# Swaps at the interface of a minibinder for a YopX domain protein

Target, a YopX protein domain-containing protein: MVVPKFRAWDTFDEDMVNDIFFSWQDCGYESLNECLSDERWKFMQSTGKMDSTGQVEVYAGDILYYPDQDEDNYGIIKFDEDTLALVLDNGYERFVYGDYGMGKVIGNIYQNKDLVDYILGGRK

Starting binder, 63 residues in three helices: SEEEEELLKMIEEYAKELGVEVPEDLIQALLEYVREHGDTEETIKEVKKYLFNYAIAEHLAKQ

In silico complex, binder last:
Amino acid sequence: MVVPKFRAWDTFDEDMVNDIFFSWQDCGYESLNECLSDERWKFMQSTGKMDSTGQVEVYAGDILYYPDQDEDNYGIIKFDEDTLALVLDNGYERFVYGDYGMGKVIGNIYQNKDLVDYILGGRK
Amino acid sequence: SEEEEELLKMIEEYAKELGVEVPEDLIQALLEYVREHGDTEETIKEVKKYLFNYAIAEHLAKQ
């Protein structure tokens, strides 16, 4: 059985909270549902896979660098609601993540917004 | 067994605190995990961590 794993971006403090397992009561919420419904937190699910270095677990919202045919490529890990699969979106096309060579995590959509703009191109 | 009934009660109580219902498949997987690794504080913590993350996934699926 594969159990989901999450991290959360704190939009108030602008900080990433990794490997979440905590008491929401200590944070002042009356229920877990109240905590999870708060727009302050943006949750990102783990892919369950490590990046090409073998040292970094890959999450939704991560930005990957991967070479392909002697070219440098960049993509964003996303959950595709149509196929119910994790995909790598390089701004031009989407690939099912895990069917191709692994990439290296170089950032994420909350901490590297200029990279997101570059990858997706303002013109798409 | 008495140990498994105690574990089932803990799972049920924690799931209620988390605000989720746990499918029978997950309950059976958690029982098997404890059988394999022993009824220790560390194993119980792992069970609770799994339930916690399951609850996050269930909540997010409803949004």

The site is largely hydrophobic. It takes in the target's N-terminal loop (Met1, Val3, Pro4), the strand residues Phe6 and Phe43, and a helical region bearing Ile20, Phe21, Trp24, Leu32 and Leu36. The binder meets it mainly with helix 3, helped by a few side chains from helices 1 and 2.

All structures and shifts in binding described here come from computation, not from experiment. Each mutant is built on and compared with the template, meaning the best design so far.

## Mutant 1

K49W/Y50F/H59T alters helix 3, where Lys49 forms a salt bridge with target Asp19 and touches target Phe21. Tyr50 rests on target Val3, while His59 hydrogen-bonds to target Asn33 and meets target Leu36.

The swaps are predicted to impair binding and are dropped. No reliable pose emerges, so the loss of polar contacts is only a possible cause.

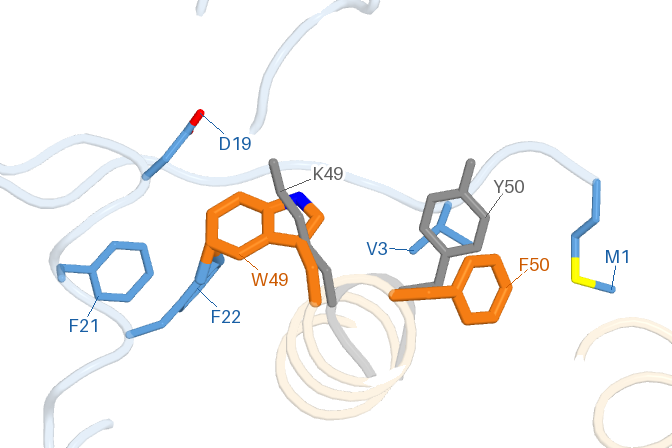
K49W and Y50F near target Met1, Val3, Asp19, Phe21 and Phe22, with old side chains gray, new ones orange and target residues blue. Dashes in these pictures mark polar contacts in a single prediction; the description keeps to bonds found in a majority of the models.

## Mutant 2

E17R/L26F/H59R makes a swap in each helix. Glu17 lies against target Trp24, Leu26 against target Met1, and His59 against target Asn33 and Leu36.

This mutant scores below the template, which is kept. Its placement on the target is too uncertain to show which swap matters.

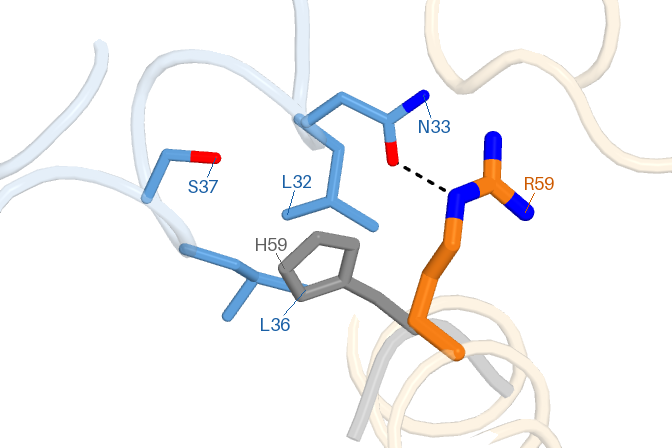
H59R beside target Leu32, Asn33, Leu36 and Ser37.

## Mutant 3

L18E/Y50F/H59N replaces helix 1's Leu18, which touches target Trp24 and Leu32, along with Tyr50 on target Val3 and His59 on target Asn33 and Leu36.

The combination is predicted to be deleterious and is set aside. Its contacts are unresolved, but a carboxylate would plausibly be costly to bury against tryptophan and leucine.

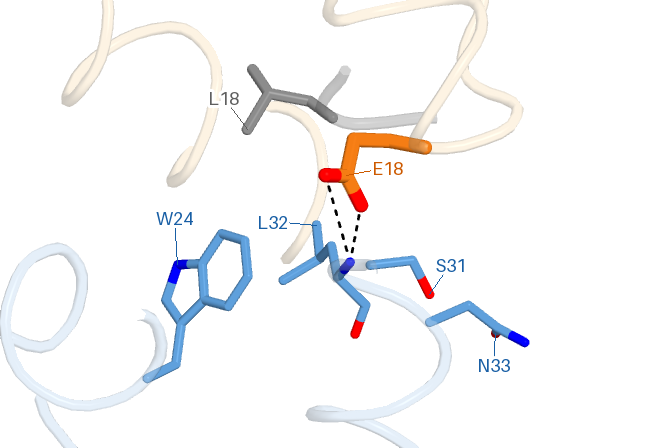
L18E with target Trp24, Ser31, Leu32 and Asn33.

## Mutant 4

E17D/L18V/I56F shortens two helix 1 residues on target Trp24, of which Leu18 also meets target Leu32. It enlarges Ile56, seated in helix 3 among target Phe6, Ile20 and Leu36.

The mutant is predicted to bind more weakly, so the template stands. There is no dependable model of the complex, though the ring may crowd a space that fits isoleucine.

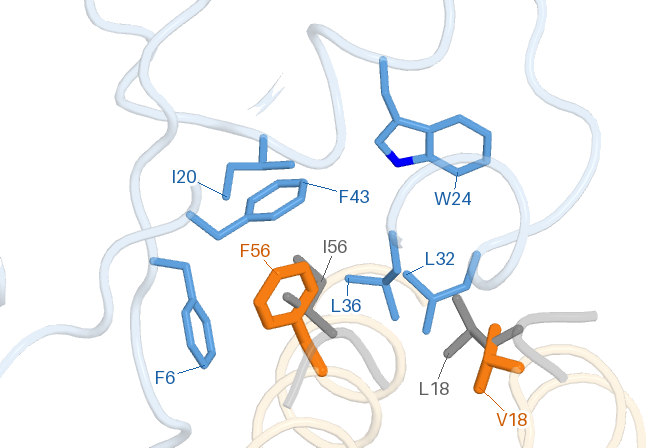
I56F and L18V among target Phe6, Ile20, Trp24, Leu32, Leu36 and Phe43.

## Mutant 5

Y50T/H59F trims the tyrosine on target Val3 and replaces the histidine that hydrogen-bonds to target Asn33 and touches target Leu36.

The pair is predicted to improve binding, and this mutant becomes the template. Thr50 still meets target Val3. Phe59 gives up the hydrogen bond but lies across target Asn33, Leu36 and Ser37. A nonpolar ring may cover this helical surface better, although either swap could supply the gain.

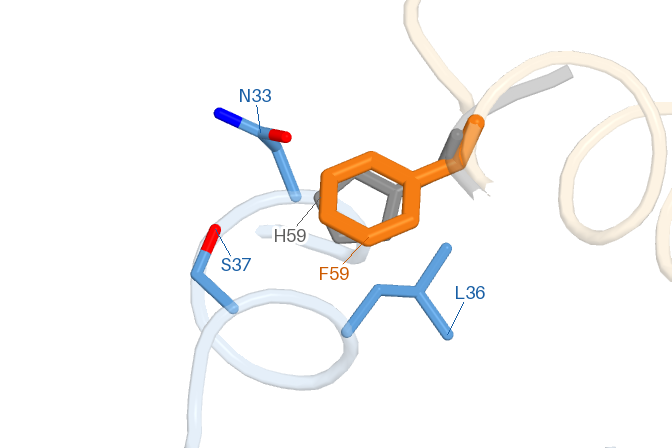
H59F against target Asn33, Leu36 and Ser37.

## Mutant 6

E6R/Y14F/D25E/T50E spans all three helices. Glu6 has no steady partner, Tyr14 grazes target Phe21, Asp25 touches target Met1, and Thr50 touches target Val3.

These swaps are predicted to be damaging and are not kept. Phe14 settles on target Phe21 and Glu25 hydrogen-bonds to the backbone of target Met1, gains that do not explain the result. Glu50 stays on target Val3, where its charge may be unfavorable.

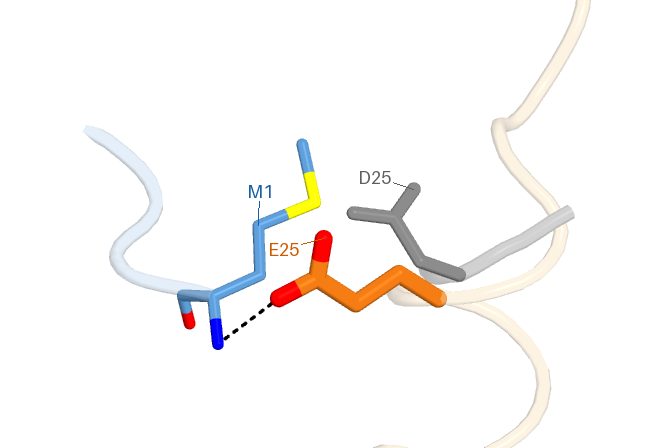
D25E next to target Met1.

## Mutant 7

E41K/K45M/K49E/A57M runs along helix 3. In this template Glu41 and Lys45 lack lasting contacts, Lys49 pairs with target Asp19 and touches target Phe21, and Ala57 faces target Pro4 and Phe6.

The set is predicted to be beneficial, and all four swaps carry forward. Met45 and Glu49 lie on target Phe21, Met57 keeps alanine's partners, and Lys41 stays free. Tyr54 now reaches target Val3. The salt bridge goes, as do the contacts of Leu18 with target Leu32 and Ile56 with target Ile20, and Asn53's hydrogen bond to the backbone of target Phe6. Extra nonpolar burial by the methionines may outweigh these losses.

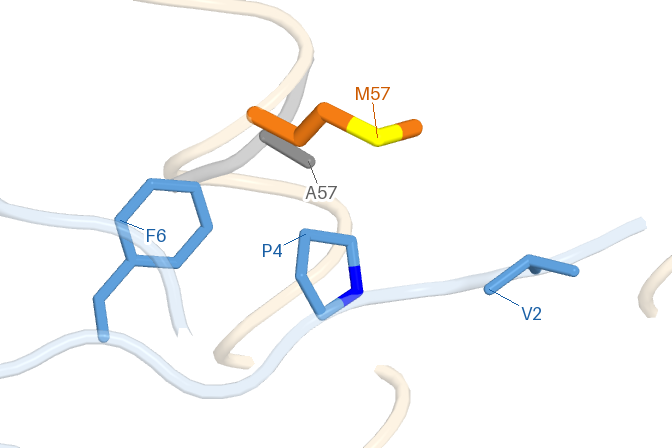
A57M beside target Val2, Pro4 and Phe6.

## Mutant 8

E3L/M10K/L18F is confined to helix 1. Glu3 and Met10 make no steady contact, and Leu18 now only brushes target Leu32 and Asn33.

Predicted to bind more tightly, this mutant takes over as the template. Phe18 rests on target Leu32, and Ile56 picks up target Phe43. The larger ring probably closes a gap, though indirect effects from Leu3 and Lys10, both off the interface, cannot be excluded.

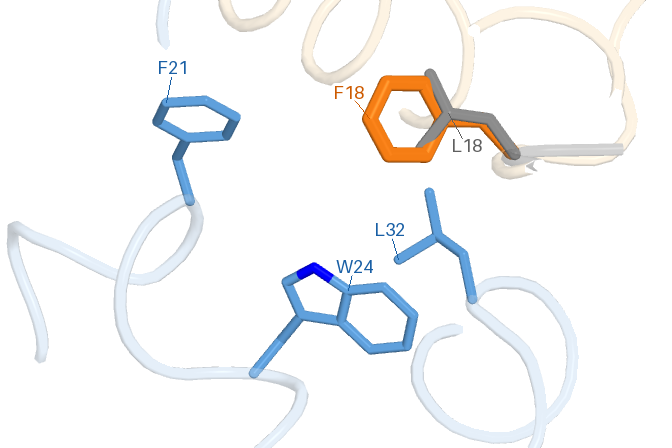
L18F with target Phe21, Trp24 and Leu32.

## Mutant 9

L26A/K48G/F52Q/N53M changes Leu26 on target Met1 and Val3, Lys48 on target Phe21, and Asn53 on target Pro4 and Phe6. Phe52, midway along helix 3, nestles among target Ile20, Phe21, Trp24 and Leu32.

The mutant scores far below the template and is discarded. It cannot be placed reliably. Losing the central aromatic ring is a likely cause, and glycine may also loosen the helix.

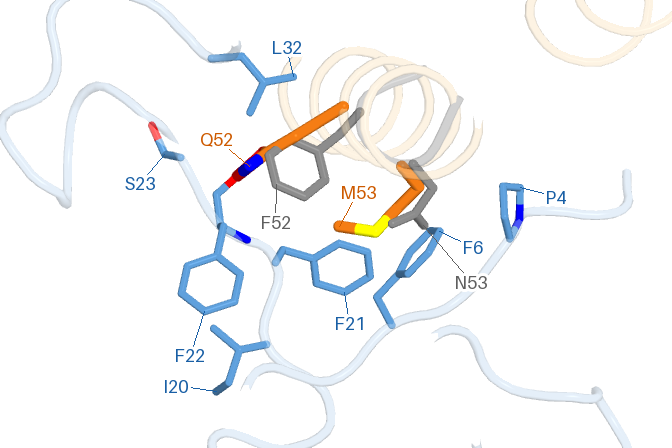
N53M and F52Q near target Pro4, Phe6, Ile20, Phe21 and Leu32.

## Mutant 10

In D25F/E49Y/Y54V/F59V, the outgoing Asp25 skims target Met1 and Glu49 touches target Phe21. Tyr54 covers target Met1 and Val3, and Phe59 covers target Leu36 and Ser37.

The swaps are predicted to impair binding severely, leaving the template in place. No trustworthy pose results, but valines would cover less surface than the two rings and are less suited to a helix.

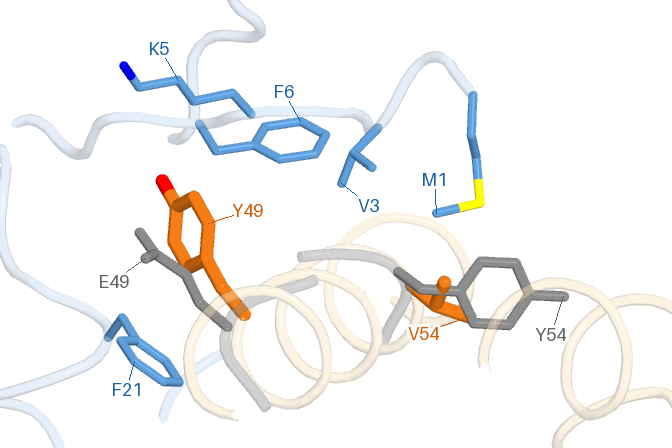
E49Y and Y54V with target Met1, Val3, Lys5, Phe6 and Phe21.

## Mutant 11

D25N/K48V/M57F replaces Asp25 at the edge of target Met1, Lys48 on target Phe21, and Met57 on target Pro4 and Phe6.

This set is predicted to be highly deleterious and is dropped. The new residues keep the same partners and Ile56 regains target Ile20, but Glu49 comes close to target Asp19. Repulsion between these acids may contribute, as may a rigid ring where flexible methionine fits.

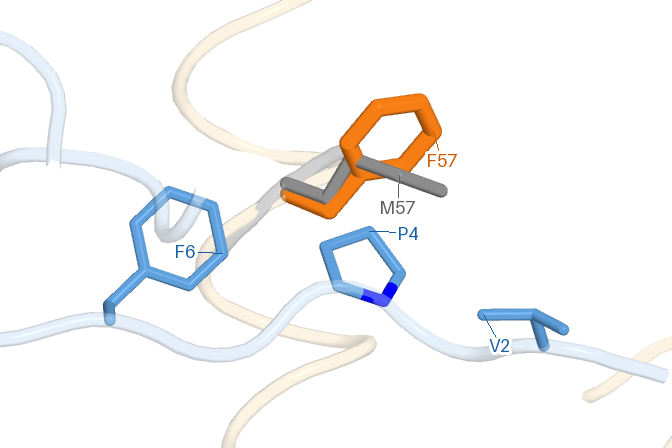
M57F facing target Val2, Pro4 and Phe6.

## Mutant 12

K9A/H37N/E49K alters Lys9 and His37, neither in steady contact, and reverses the charge of Glu49 on target Phe21.

The swaps are predicted to be neutral, and the template is unchanged. Lys49 touches target Phe21 and Phe22 without restoring the salt bridge. Either charge seems acceptable, perhaps because the side chain's hydrocarbon stem does the packing.

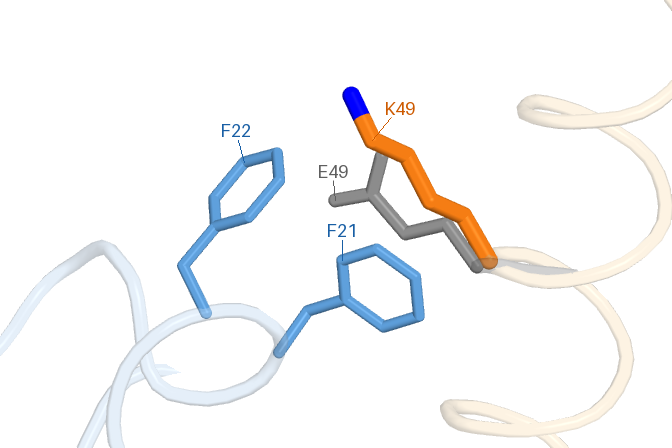
E49K alongside target Phe21 and Phe22.

## Mutant 13

F18I/N53K/I56W/F59K affects Phe18 on target Leu32 and Asn53 on target Pro4 and Phe6. Ile56 sits among target Phe6, Leu36 and Phe43, and Phe59 on target Leu36 and Ser37.

The mutant is predicted to bind much more weakly and is not retained. Its pose is uncertain. Two new charges and a bulky indole plausibly disrupt a closely fitted nonpolar face.

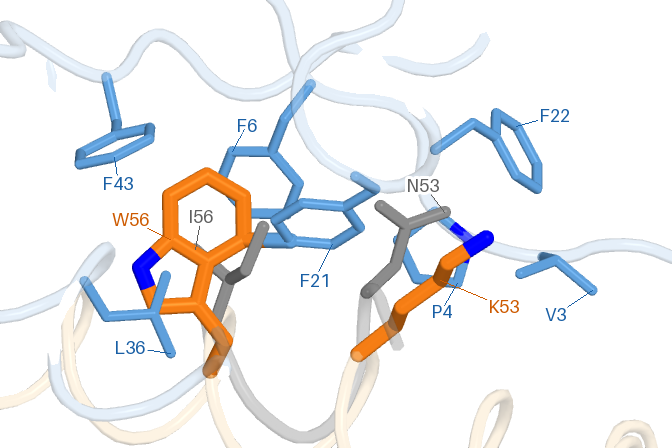
I56W and N53K near target Pro4, Phe6, Phe21, Leu36 and Phe43.

## Mutant 14

F18V/N53R/F59Y/L60M again changes Phe18 (on target Leu32), Asn53 (on target Pro4 and Phe6) and Phe59 (on target Leu36 and Ser37), plus Leu60 on target Phe6.

The combination is predicted to be very damaging, and the template stays. Val18 keeps its partner, Tyr59 adds a hydrogen bond to the backbone of target Leu36, and Met60 adds target Phe43. However, Arg53 leaves its partners for target Lys5, Ile56 trades target Phe43 for target Ile20, and Glu49 nears the like-charged target Asp19. Arginine may be too large for asparagine's place, though its effect is not isolated.

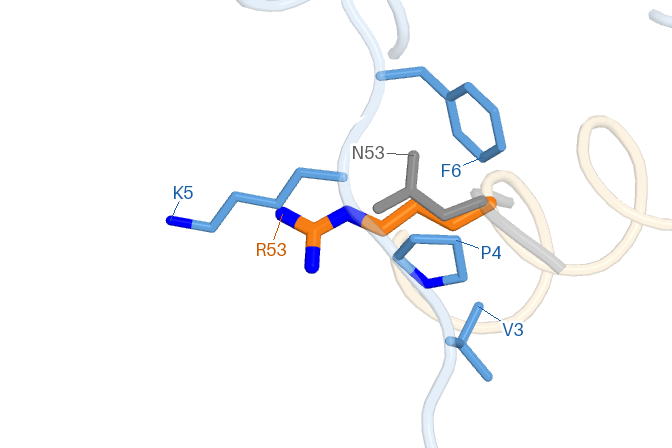
N53R with target Val3, Pro4, Lys5 and Phe6.

## Mutant 15

E49W/F52G/N53L exchanges Glu49 on target Phe21, Asn53 on target Pro4 and Phe6, and Phe52 amid target Ile20, Phe21, Trp24 and Leu32.

Scoring far below the template, the mutant is set aside. No clear binding mode appears. Glycine probably leaves a cavity where the ring sat, and the other swaps may add to the cost.

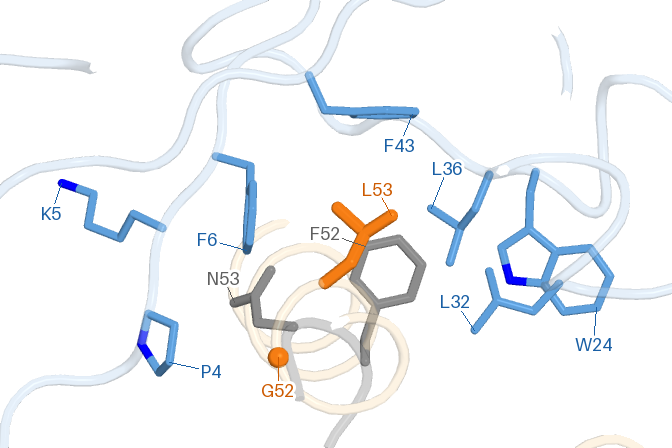
N53L and F52G among target Pro4, Phe6, Trp24, Leu32 and Leu36.

## Mutant 16

D25E/E36Q makes conservative swaps in helix 2, where Asp25 scarcely reaches target Met1 and Glu36 has no regular partner.

Predicted binding is about the same, so neither is adopted. The longer Glu25 lies against target Met1 and hydrogen-bonds to its backbone. Such a bond to a chain end may be worth little because water competes for it.

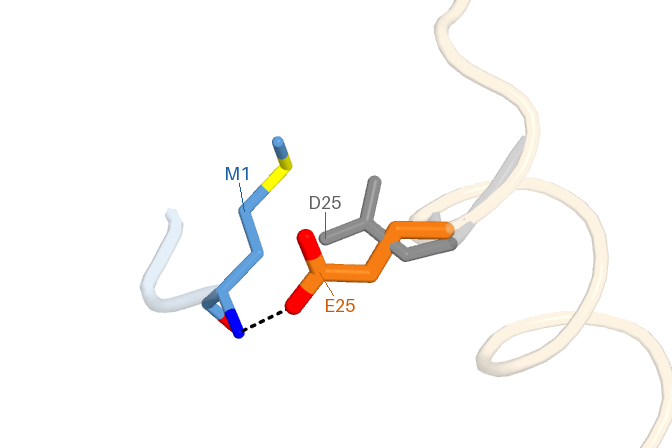
D25E beside target Met1.

## Mutant 17

P23A/T50F/F59S replaces the binder's loop residue Pro23 on target Met1, Thr50 on target Val3, and Phe59 on target Leu36 and Ser37.

The swaps are predicted to impair binding sharply and are dropped. Phe50 spreads over target Met1, Val3 and Pro4, but Ala23 and Tyr54 lose their contacts with that loop, and Leu26 loses target Val3. Ser59 keeps only target Leu36. The new ring may displace its neighbors, while serine probably covers too little.

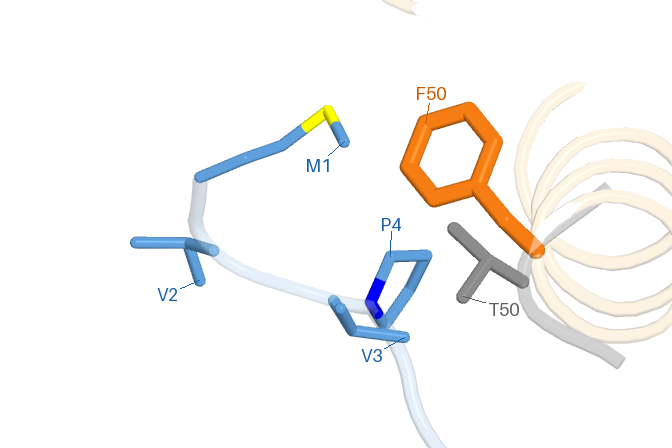
T50F against target Met1, Val2, Val3 and Pro4.

## Mutant 18

M45R/E49K puts positive charges in place of Met45 and Glu49, both on target Phe21.

The pair is predicted to be deleterious and is not kept. Both new residues touch target Phe21 and Phe22, Ile56 gains target Ile20, and Asn53 loses target Pro4. Since E49K appears tolerated in mutant 12, suspicion falls on Arg45, alone or through repulsion with Lys49 one turn away.

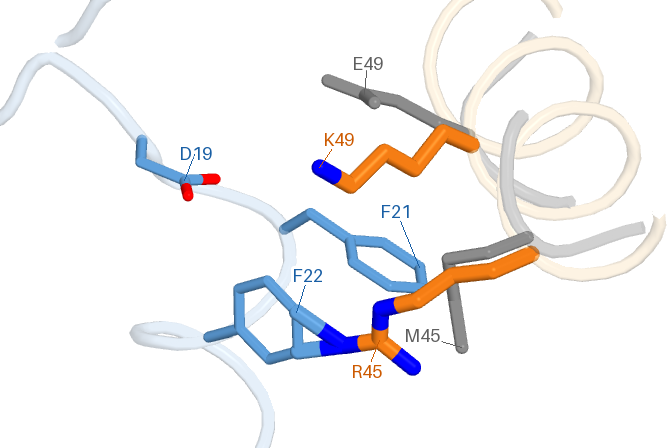
E49K and M45R near target Asp19, Phe21 and Phe22.

## Mutant 19

D25E/R35K lengthens Asp25, in glancing contact with target Met1, and replaces Arg35, a helix 2 residue off the interface.

The mutant scores about level with the template, which is retained. Lys35 stays free, and Glu25 again touches target Met1 and hydrogen-bonds to its backbone, apparently to little effect.

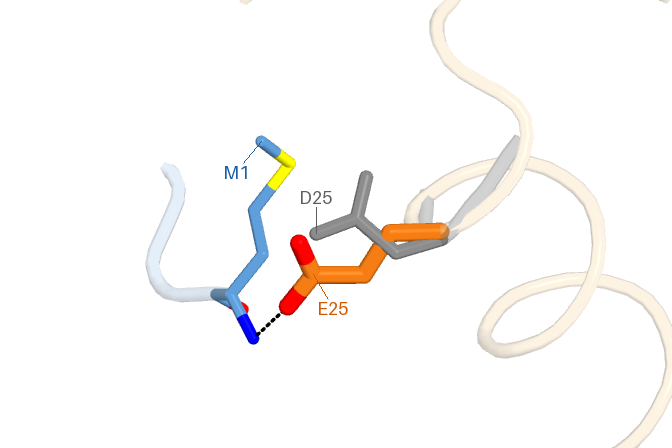
D25E with target Met1.

## The best design and what the target wants

The best design is mutant 8: SELEEELLKKIEEYAKEFGVEVPEDLIQALLEYVREHGDTKETIMEVKETLFNYAIMEFLAKQ

It carries E3L/M10K/L18F/E41K/K45M/K49E/Y50T/A57M/H59F and scores far above the starting binder, with a confidently modelled interface.

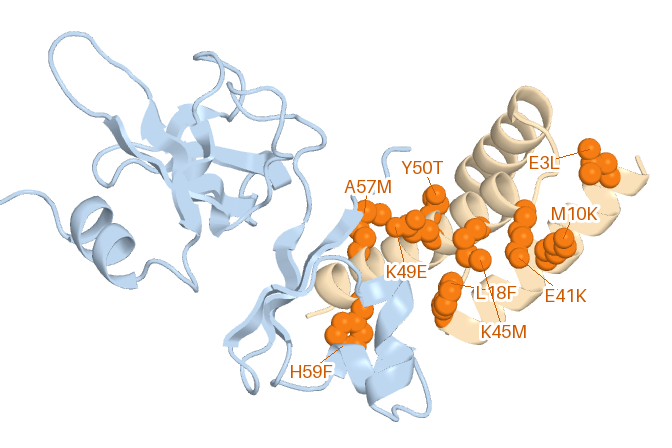
The final complex, with the target pale blue, the binder pale orange, and side chains that differ from the start as orange spheres.

The predictions favor a largely nonpolar face on helix 3. Because every mutant combines swaps, the preferences of single positions are inferences. At the center, they favor aromatic Phe52 among target Ile20, Phe21, Trp24 and Leu32, compact Asn53 on target Pro4 and Phe6, and aliphatic Ile56 against target Phe6, Leu36 and Phe43. Every mutant that alters one of these three scores below its template.

Around that center, they favor phenylalanine at binder positions 18 and 59, covering target Leu32 and Leu36, and flexible methionine at 45 and 57, on target Phe21 and Phe6. Leu60 also meets target Phe6, and Lys48 target Phe21. A small Thr50 seems to leave room for the binder's Pro23, Leu26 and Tyr54 on the target's N-terminal loop. Binder position 49 accepts glutamate or lysine, and an added hydrogen bond from position 25 brings no evident gain.

On the binder, the predictions argue against removing the ring at 52, placing larger residues at 53 or 56, and putting phenylalanine at 50 or 57. They also disfavor arginine at 45 beside Lys49, glutamate at 50, and small or charged side chains at 18 and 59.